Reshaping a Minibinder Against FabG

The surface this binder covers is largely nonpolar: a beta strand, the helices flanking it and nearby loops of 3-oxoacyl-[acyl-carrier-protein] reductase FabG from Alphaproteobacteria. The 82-residue binder pairs its first strand with the target's strand and lays its second helix and a phenylalanine-rich loop alongside. All structures and outcomes here are computed, and none has been checked at the bench.

Target sequence: MCSTVPPIVPDLLFRTDIGSIPETIAALTAPPMLMTAAVLASMRDQRSGVIINVASDAGKTATPGESIIGAAMAAIIMFSRTVAMEAKRDGIRVNVLTPSLIAGTETSARVLKEGFSAKLFAKAASMASLGVADPADLAALAVFLASPAARRLTGQAISVNGGISAA

Starting binder: SSELEDLLKKLLADKKTINLEELRKVLEKFFEYVASSSSFFDFFDDNFGVTLVFYRGDDDDDDDSISGLQLSYPGKEFDFLR

Predicted complex (target, then binder):
């Protein structure tokens, strides 16, 4: 079965369809909020659990074209931070990954070939002096955050972006 | 079942728990799939809207054991090992 959620496309705010803004916010924020809320009861009963939400650097760093997306990503970050503070008494940790450009995806290859988005991609790639992150880089951090080695880490939003930003 | 679900079930086989290296392989495939297949996220940040949920095993001597894994992205949820 396929998703019926409409595509969300970056654009400068003055070109954005005003009527689409509430739907865009809901589409981006509701899934991680609902999933997090749904698992808390069982984690409280077990007095353990680890939640990782994925947001984006656009929630931490002003990114032209992503005013609405960035607002949603910042909401996921603050939501996760607050839940972490509530849930730590029950042995539950909540952290956030905030990737930026991800290499080796079909989407990244296509965007590098196309118009306005290609210029944004090229600038972000040029700022990744340590290399553009790939899915394996995200997985490595997620595994660490899920492991006992990260037992003191909660409420954090950590970028994996090759140095694109330091937020 | 979806192509992703079948792939992840194959990686997990009939196990009740997995170690951290097995977890890494599952998460790499998950992130690769979500990023590569999603027209919903047709821009730079291909993996947002994702939630990962981890449950620890009961064995005090095996702190690296994962006994429950839930993965989600918009419109899809998977529940493994339970």
């Amino acid at each position: 079965m396929c998703s019926t959620v409409p595509p969300i496309v970056p654009d400068l705010l003055f070109r954005t369809d005003i009527g689409s803004i509430p739907e865009t916010i809901a589409a981006l924020t509701a899934p991680p909020m609902l999933m997090t809320a749904a698992v808390l009861a069982s984690m409280r009963d077990q007095r353990s659990g680890v939640i990782i939400n994925v947001a984006s650097d656009a929630g931490k760093t002003a990114t032209p074209g992503e005013s609405i997306i960035g607002a949603a990503m910042a909401a996921i970050i603050m939501f996760s931070r607050t839940v972490a503070m509530e849930a730590k008494r029950d042995g539950i940790r909540v952290n956030v990954l905030t990737p930026s450009l991800i290499a080796g995806t079909e989407t990244s290859a296509r965007v590098l070939k196309e118009g306005f988005s290609a210029k944004l991609f090229a600038k972000a790639a040029s700022m990744a002096s340590l290399g553009v992150a790939d899915p394996a880089d995200l997985a490595a951090l997620a595994v660490f955050l899920a492991s006992p080695a990260a037992r003191r880490l909660t409420g954090q939003a950590i970028s994996v972006n090759g140095g694109i930003s330091a937020a | 079942s979806s192509e992703l679900e079948d792939l992840l079930k194959k990686l997990l086989a009939d196990k009740k728990t997995i170690n951290l290296e097995e977890l890494r392989k599952v998460l790499e495939k998950f992130f690769e799939y979500v990023a590569s297949s999603s027209s919903f996220f047709d821009f730079f940040d291909d993996n947002f809207g994702v939630t990962l949920v981890f449950y620890r095993g009961d064995d005090d001597d095996d702190d690296d054991s994962i006994s429950g894994l839930q993965l989600s992205y918009p419109g899809k949820e998977f529940d493994f090992l339970r």

Each step applies its swaps together to the best design so far, and they carry forward only if the design improves. Swapped residues belong to the binder, and the residues they touch belong to the target.

How does the binder fare with L27V, A35E and F48T, where L27 touches target A139, A35 touches T105, and F48 lies against L28, A55 and M73? It probably matches the start. V27 keeps its contact, E35 adds target I102 and a backbone hydrogen bond to T107, and T48 keeps only M73. Gains and losses may cancel.

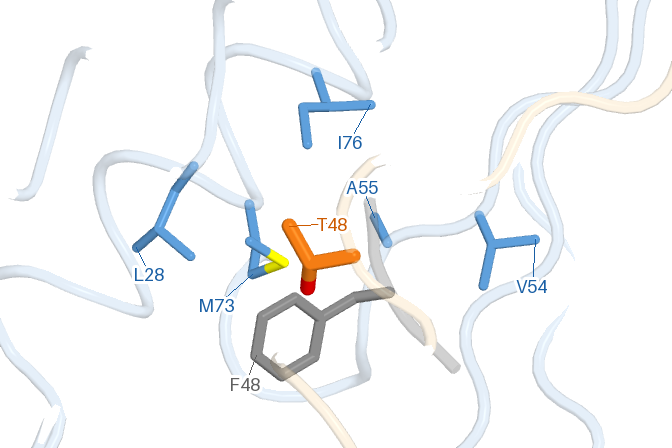
F48T near target L28, A55 and M73, with the old side chain gray, the new one orange and target residues blue. Each close-up shows one of several predicted models, with close polar atoms joined by dashes; a bond that most other predictions lack is treated as absent in the text.

Would A35L, D42Y and F44I be a gain or a loss, given that A35 meets target T105, D42 grazes T107 and R110, and F44 covers L120 and F121? A large predicted loss. No reliable placement emerges, so contacts cannot show which swap is responsible.

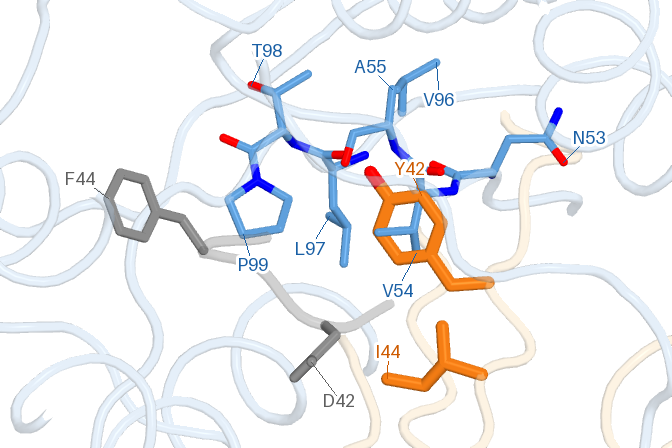
F44I and D42Y, laid onto the earlier pose near target N53, V54 and L97.

F31 rests on target P135, L138 and A139, F40 on V5 and I8, and Q70 on M35: do F31W, F40W and Q70M hurt binding? Yes, predicted binding suffers badly, and the binder's position becomes uncertain. Tryptophan may be too bulky at position 31, though nothing isolates that swap.

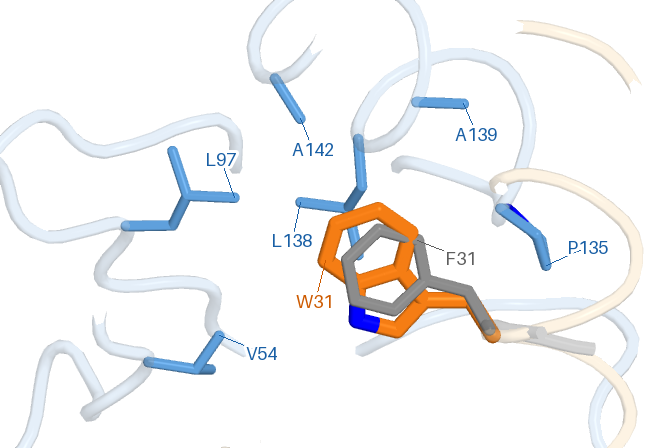
F31W beside target P135, L138 and A139.

What do D42N, F43H and F44S do to a loop where D42 grazes target T107 and R110, F43 meets P10, and F44 meets L120 and F121? The variant probably performs like the start. None of the new residues holds a lasting contact, suggesting that these two rings contribute little in this design.

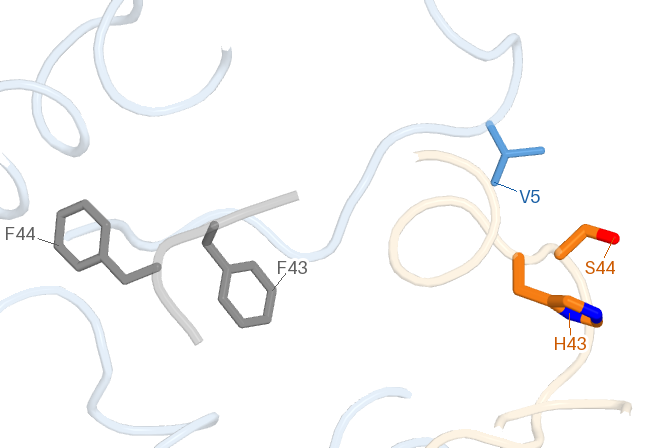
F44S and F43H with target V5, the old binder laid onto the new pose.

Are R24N, V53E and Q70N a gain or a loss, when R24 touches target V143, V53 touches M35 and V39, and Q70 touches M35? A predicted loss. N24 keeps its contact, N70 only brushes target M35, and E53 lies against V39 and I51. A carboxylate among those nonpolar side chains is a likely cost, despite new contacts from binder Y55.

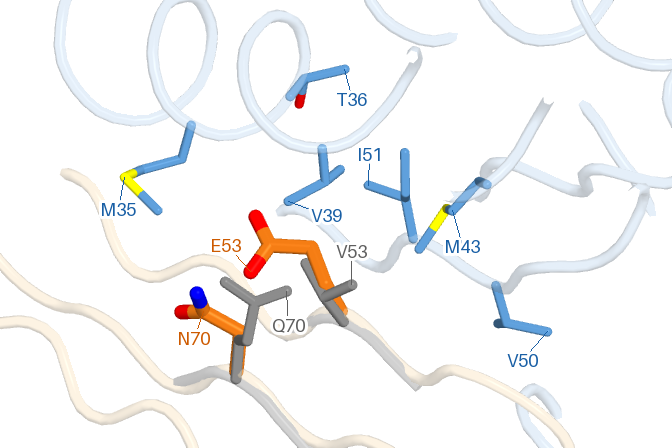
V53E and Q70N near target M35, V39 and I51.

Does binding suffer with A35N, F40V and F44I, which replace residues touching target T105, V5 and I8, and L120 and F121? No, the prediction is essentially neutral. N35 stays on target T105 and I44 on F121, while V40 loses touch, so the ring at position 40 also looks dispensable.

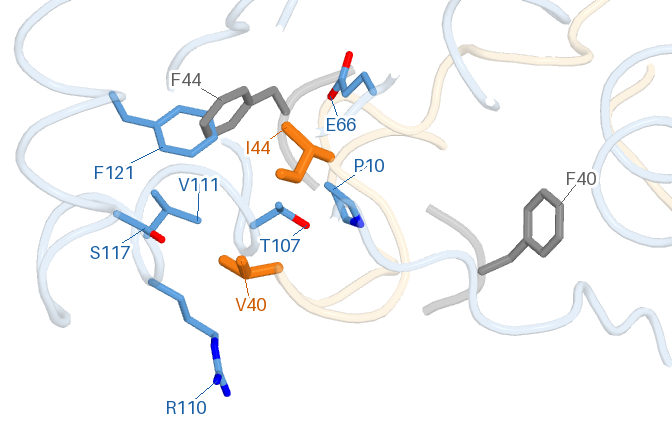
F44I and F40V with target P10, V111 and F121.

E28 meets target A136 and A139, F31 covers P135, L138 and A139, and T51 touches M35 while hydrogen-bonding to N53: how does a variant with E28I, F31D and T51I compare? It probably falls far below the start, and has no dependable pose. Putting charge on a nonpolar patch and removing a hydrogen-bonding hydroxyl are both plausible causes.

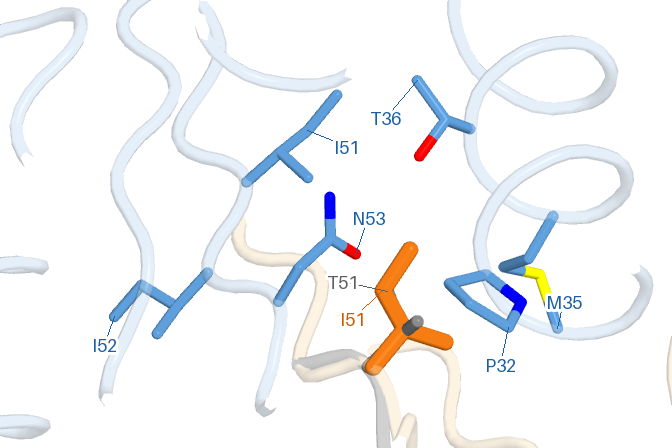
T51I beside target M35 and N53.

Would binding gain or lose from F44I, V50W and L52F, where F44 touches target L120 and F121, and V50 and L52 pair with and lean on V54 and I52? It is predicted to lose heavily. The backbone hydrogen bonds survive, but the binder shifts and I44 merely grazes target E66. Since F44I is tolerated in the sixth step, the bulky strand rings are the likelier problem.

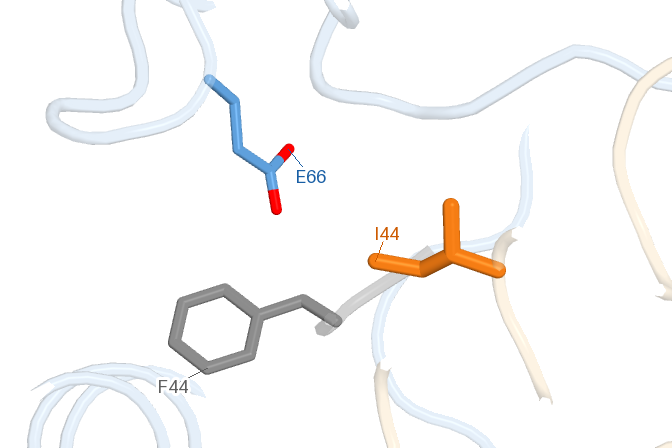
F44I with target E66, the old binder laid onto the new pose.

N47 touches target L138, D58 has no lasting partner, and S72 brushes M35: do N47L, D58K and S72Q hurt? No, they are predicted to help, and this becomes the best design so far. L47 meets target I102 and Q72 reaches P31 and M35, while binder D46 gains a hydrogen bond to target T107. Better coverage of nonpolar surface may explain the gain, though no single swap can take the credit.

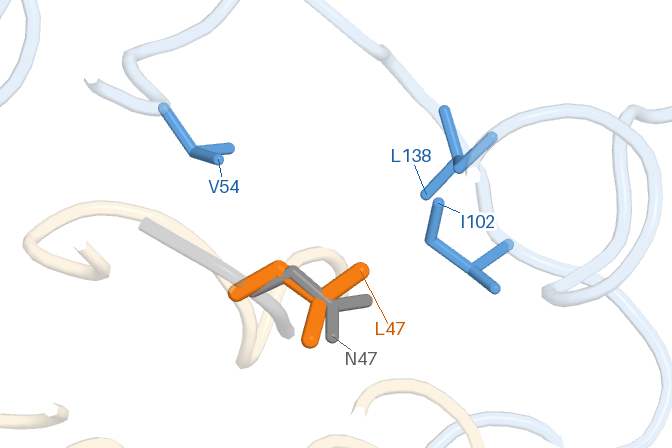
N47L among target V54, I102 and L138.

How do D45P, D46M and F54I affect this design, in which D45 and D46 hydrogen-bond to target S56 and T107, and F54 covers V50, I52 and A146? They probably leave it level. P45 and M46 make no lasting contact, while I54 keeps the strand pairing and touches target V50 and A146. Binder L47 adds target L138, perhaps offsetting the lost bonds.

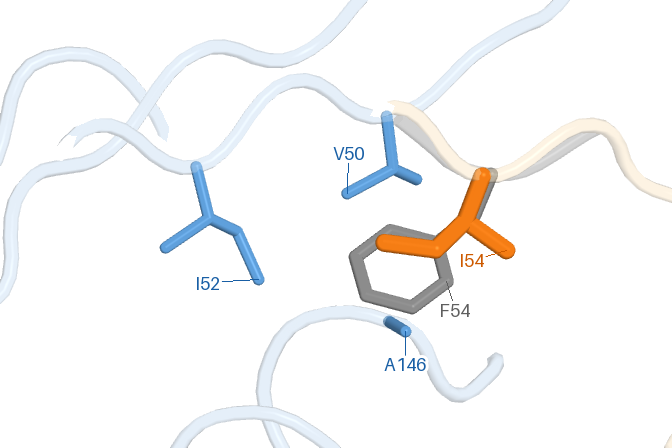
F54I beside target V50, I52 and A146.

Is it a gain or a loss to make L23F, L52K and R56E, where L23 touches target V143, L52 pairs with I52, and R56 rests on P148? A large predicted loss. The binder shifts, with F23 adding target A146 and E56 moving to Q46. K52 gives up its backbone bond to target I52 and turns to M35 and T36, suggesting that lysine suits this nonpolar strand site poorly.

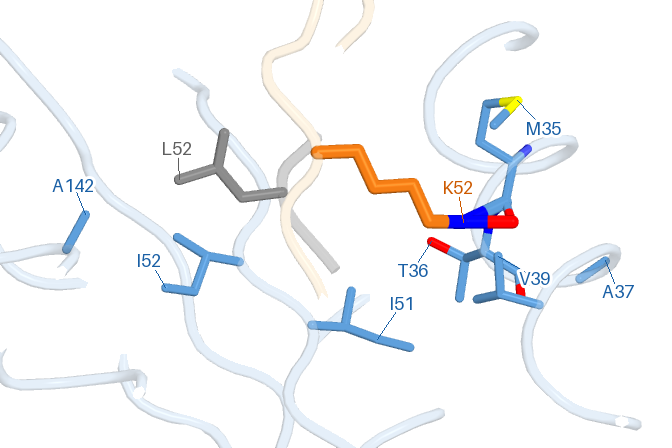
L52K near target M35, T36 and I52.

Do L27F, F40W and F43R harm binding, given that L27 touches target A139 and A142, F40 touches V5, and F43 touches P10 and E66? Yes, modelled binding suffers. R43 only skims target T107, yet F27 adds V143, and W40 adds L28 and a backbone bond to I8. The contacts do not readily explain the loss.

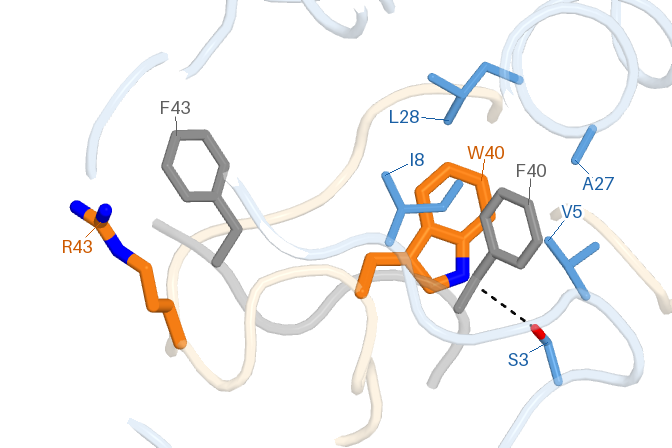
F40W and F43R with target V5, I8 and L28, the old binder laid onto the new pose.

How does the design respond to D45P, F54I and R82N, where D45 bonds to target S56, F54 covers V50, I52 and A146, and R82 has no lasting partner? It probably outperforms the best design so far, so these swaps carry forward. P45 and N82 make no lasting contact, and I54 keeps its backbone bond and target A146. In the binder's loop, F41 gains target A27, and F44 trades V111 and F121 for I8 and L28. The tenth step shares D45P and F54I without improving, so keeping D46 or adding N82 may matter.

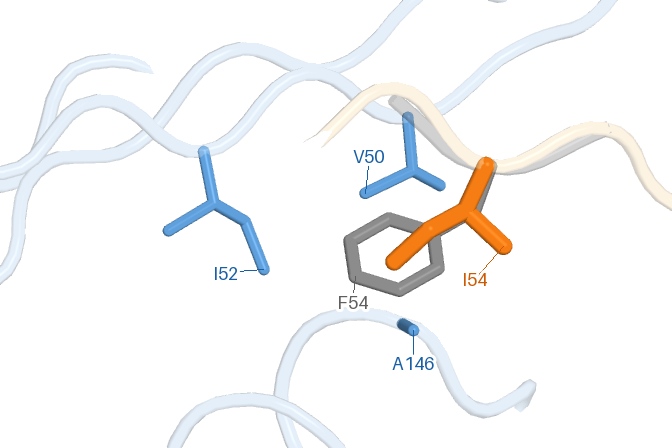
F54I against target V50, I52 and A146.

Would S39E, F44I and R56P bring a gain or a loss, with S39 lacking a partner, F44 on target I8, L28 and I69, and R56 on P148? Neither, by prediction. E39 grazes target C2, I44 keeps I69, and P56 meets S48. Binder F43 picks up target V9, which may compensate for the missing ring.

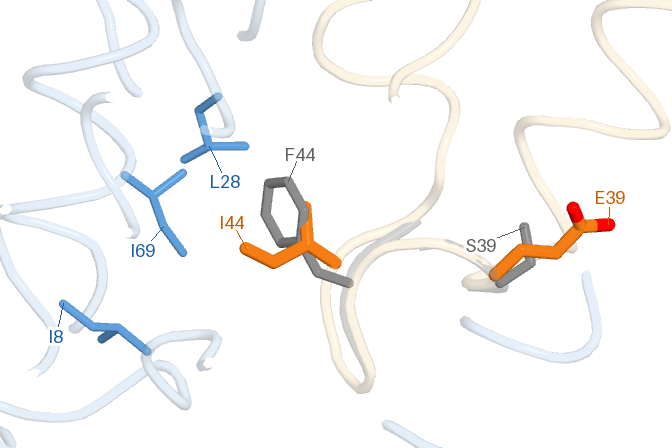
F44I and S39E with target I8, L28 and I69.

R24 touches target V143, F44 touches I8, L28 and I69, and R56 touches P148: do R24E, F44I and R56P hurt? No, the expected effect is essentially neutral. I44 keeps target L28 and I69, and P56 brushes S48 and G49. E24 still meets target V143, suggesting that this contact relies on the side chain's carbons more than its charge.

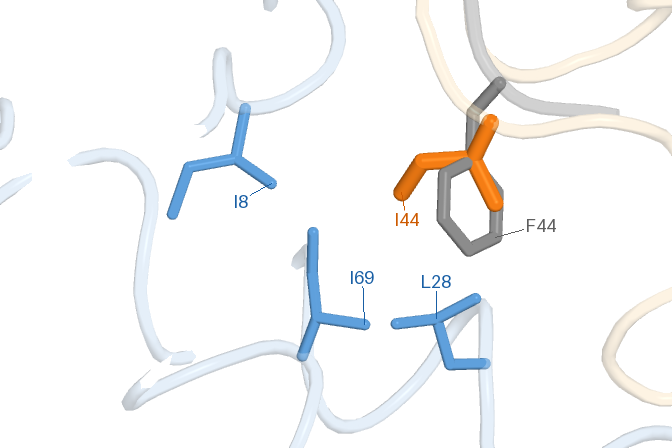
F44I near target I8, L28 and I69.

The best design overall carries N47L, D58K, S72Q, D45P, F54I and R82N. It is predicted to bind better than the start, through a confidently modelled interface.

Final binder: SSELEDLLKKLLADKKTINLEELRKVLEKFFEYVASSSSFFDFFPDLFGVTLVIYRGKDDDDDDSISGLQLQYPGKEFDFLN

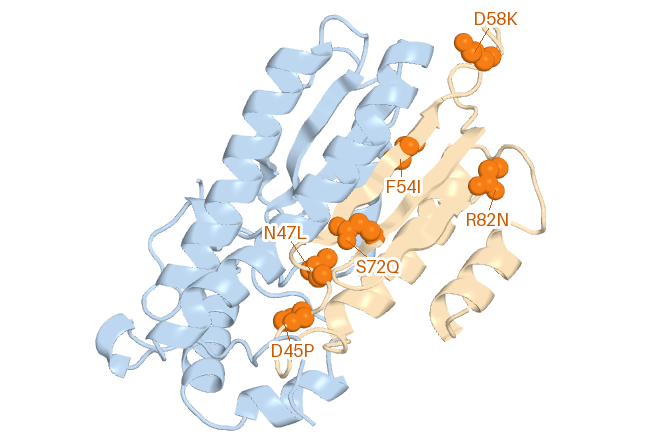
The final complex, with the target pale blue, the binder pale orange and the changed side chains as orange spheres.

The predictions favor a binder whose residues 49 to 54 pair with target V50 to V54 and carry modest, mostly nonpolar side chains: valine at 50 and 53, leucine at 52, isoleucine or phenylalanine at 54, and threonine at 51 to hydrogen-bond with target N53. The binder's helix lays L20, L23, L27 and F31 on the target between P135 and S147. The improved designs also place L47 against target I102 and Q72 against target P31 and M35.

Binder positions 24, 40, 43, 44 and 56 appear more forgiving, though not every combination there is tolerated. Judging from grouped swaps, the predictions argue against charge at 31, 52 or 53, aromatic rings at 50 and 52, and a larger ring at 31.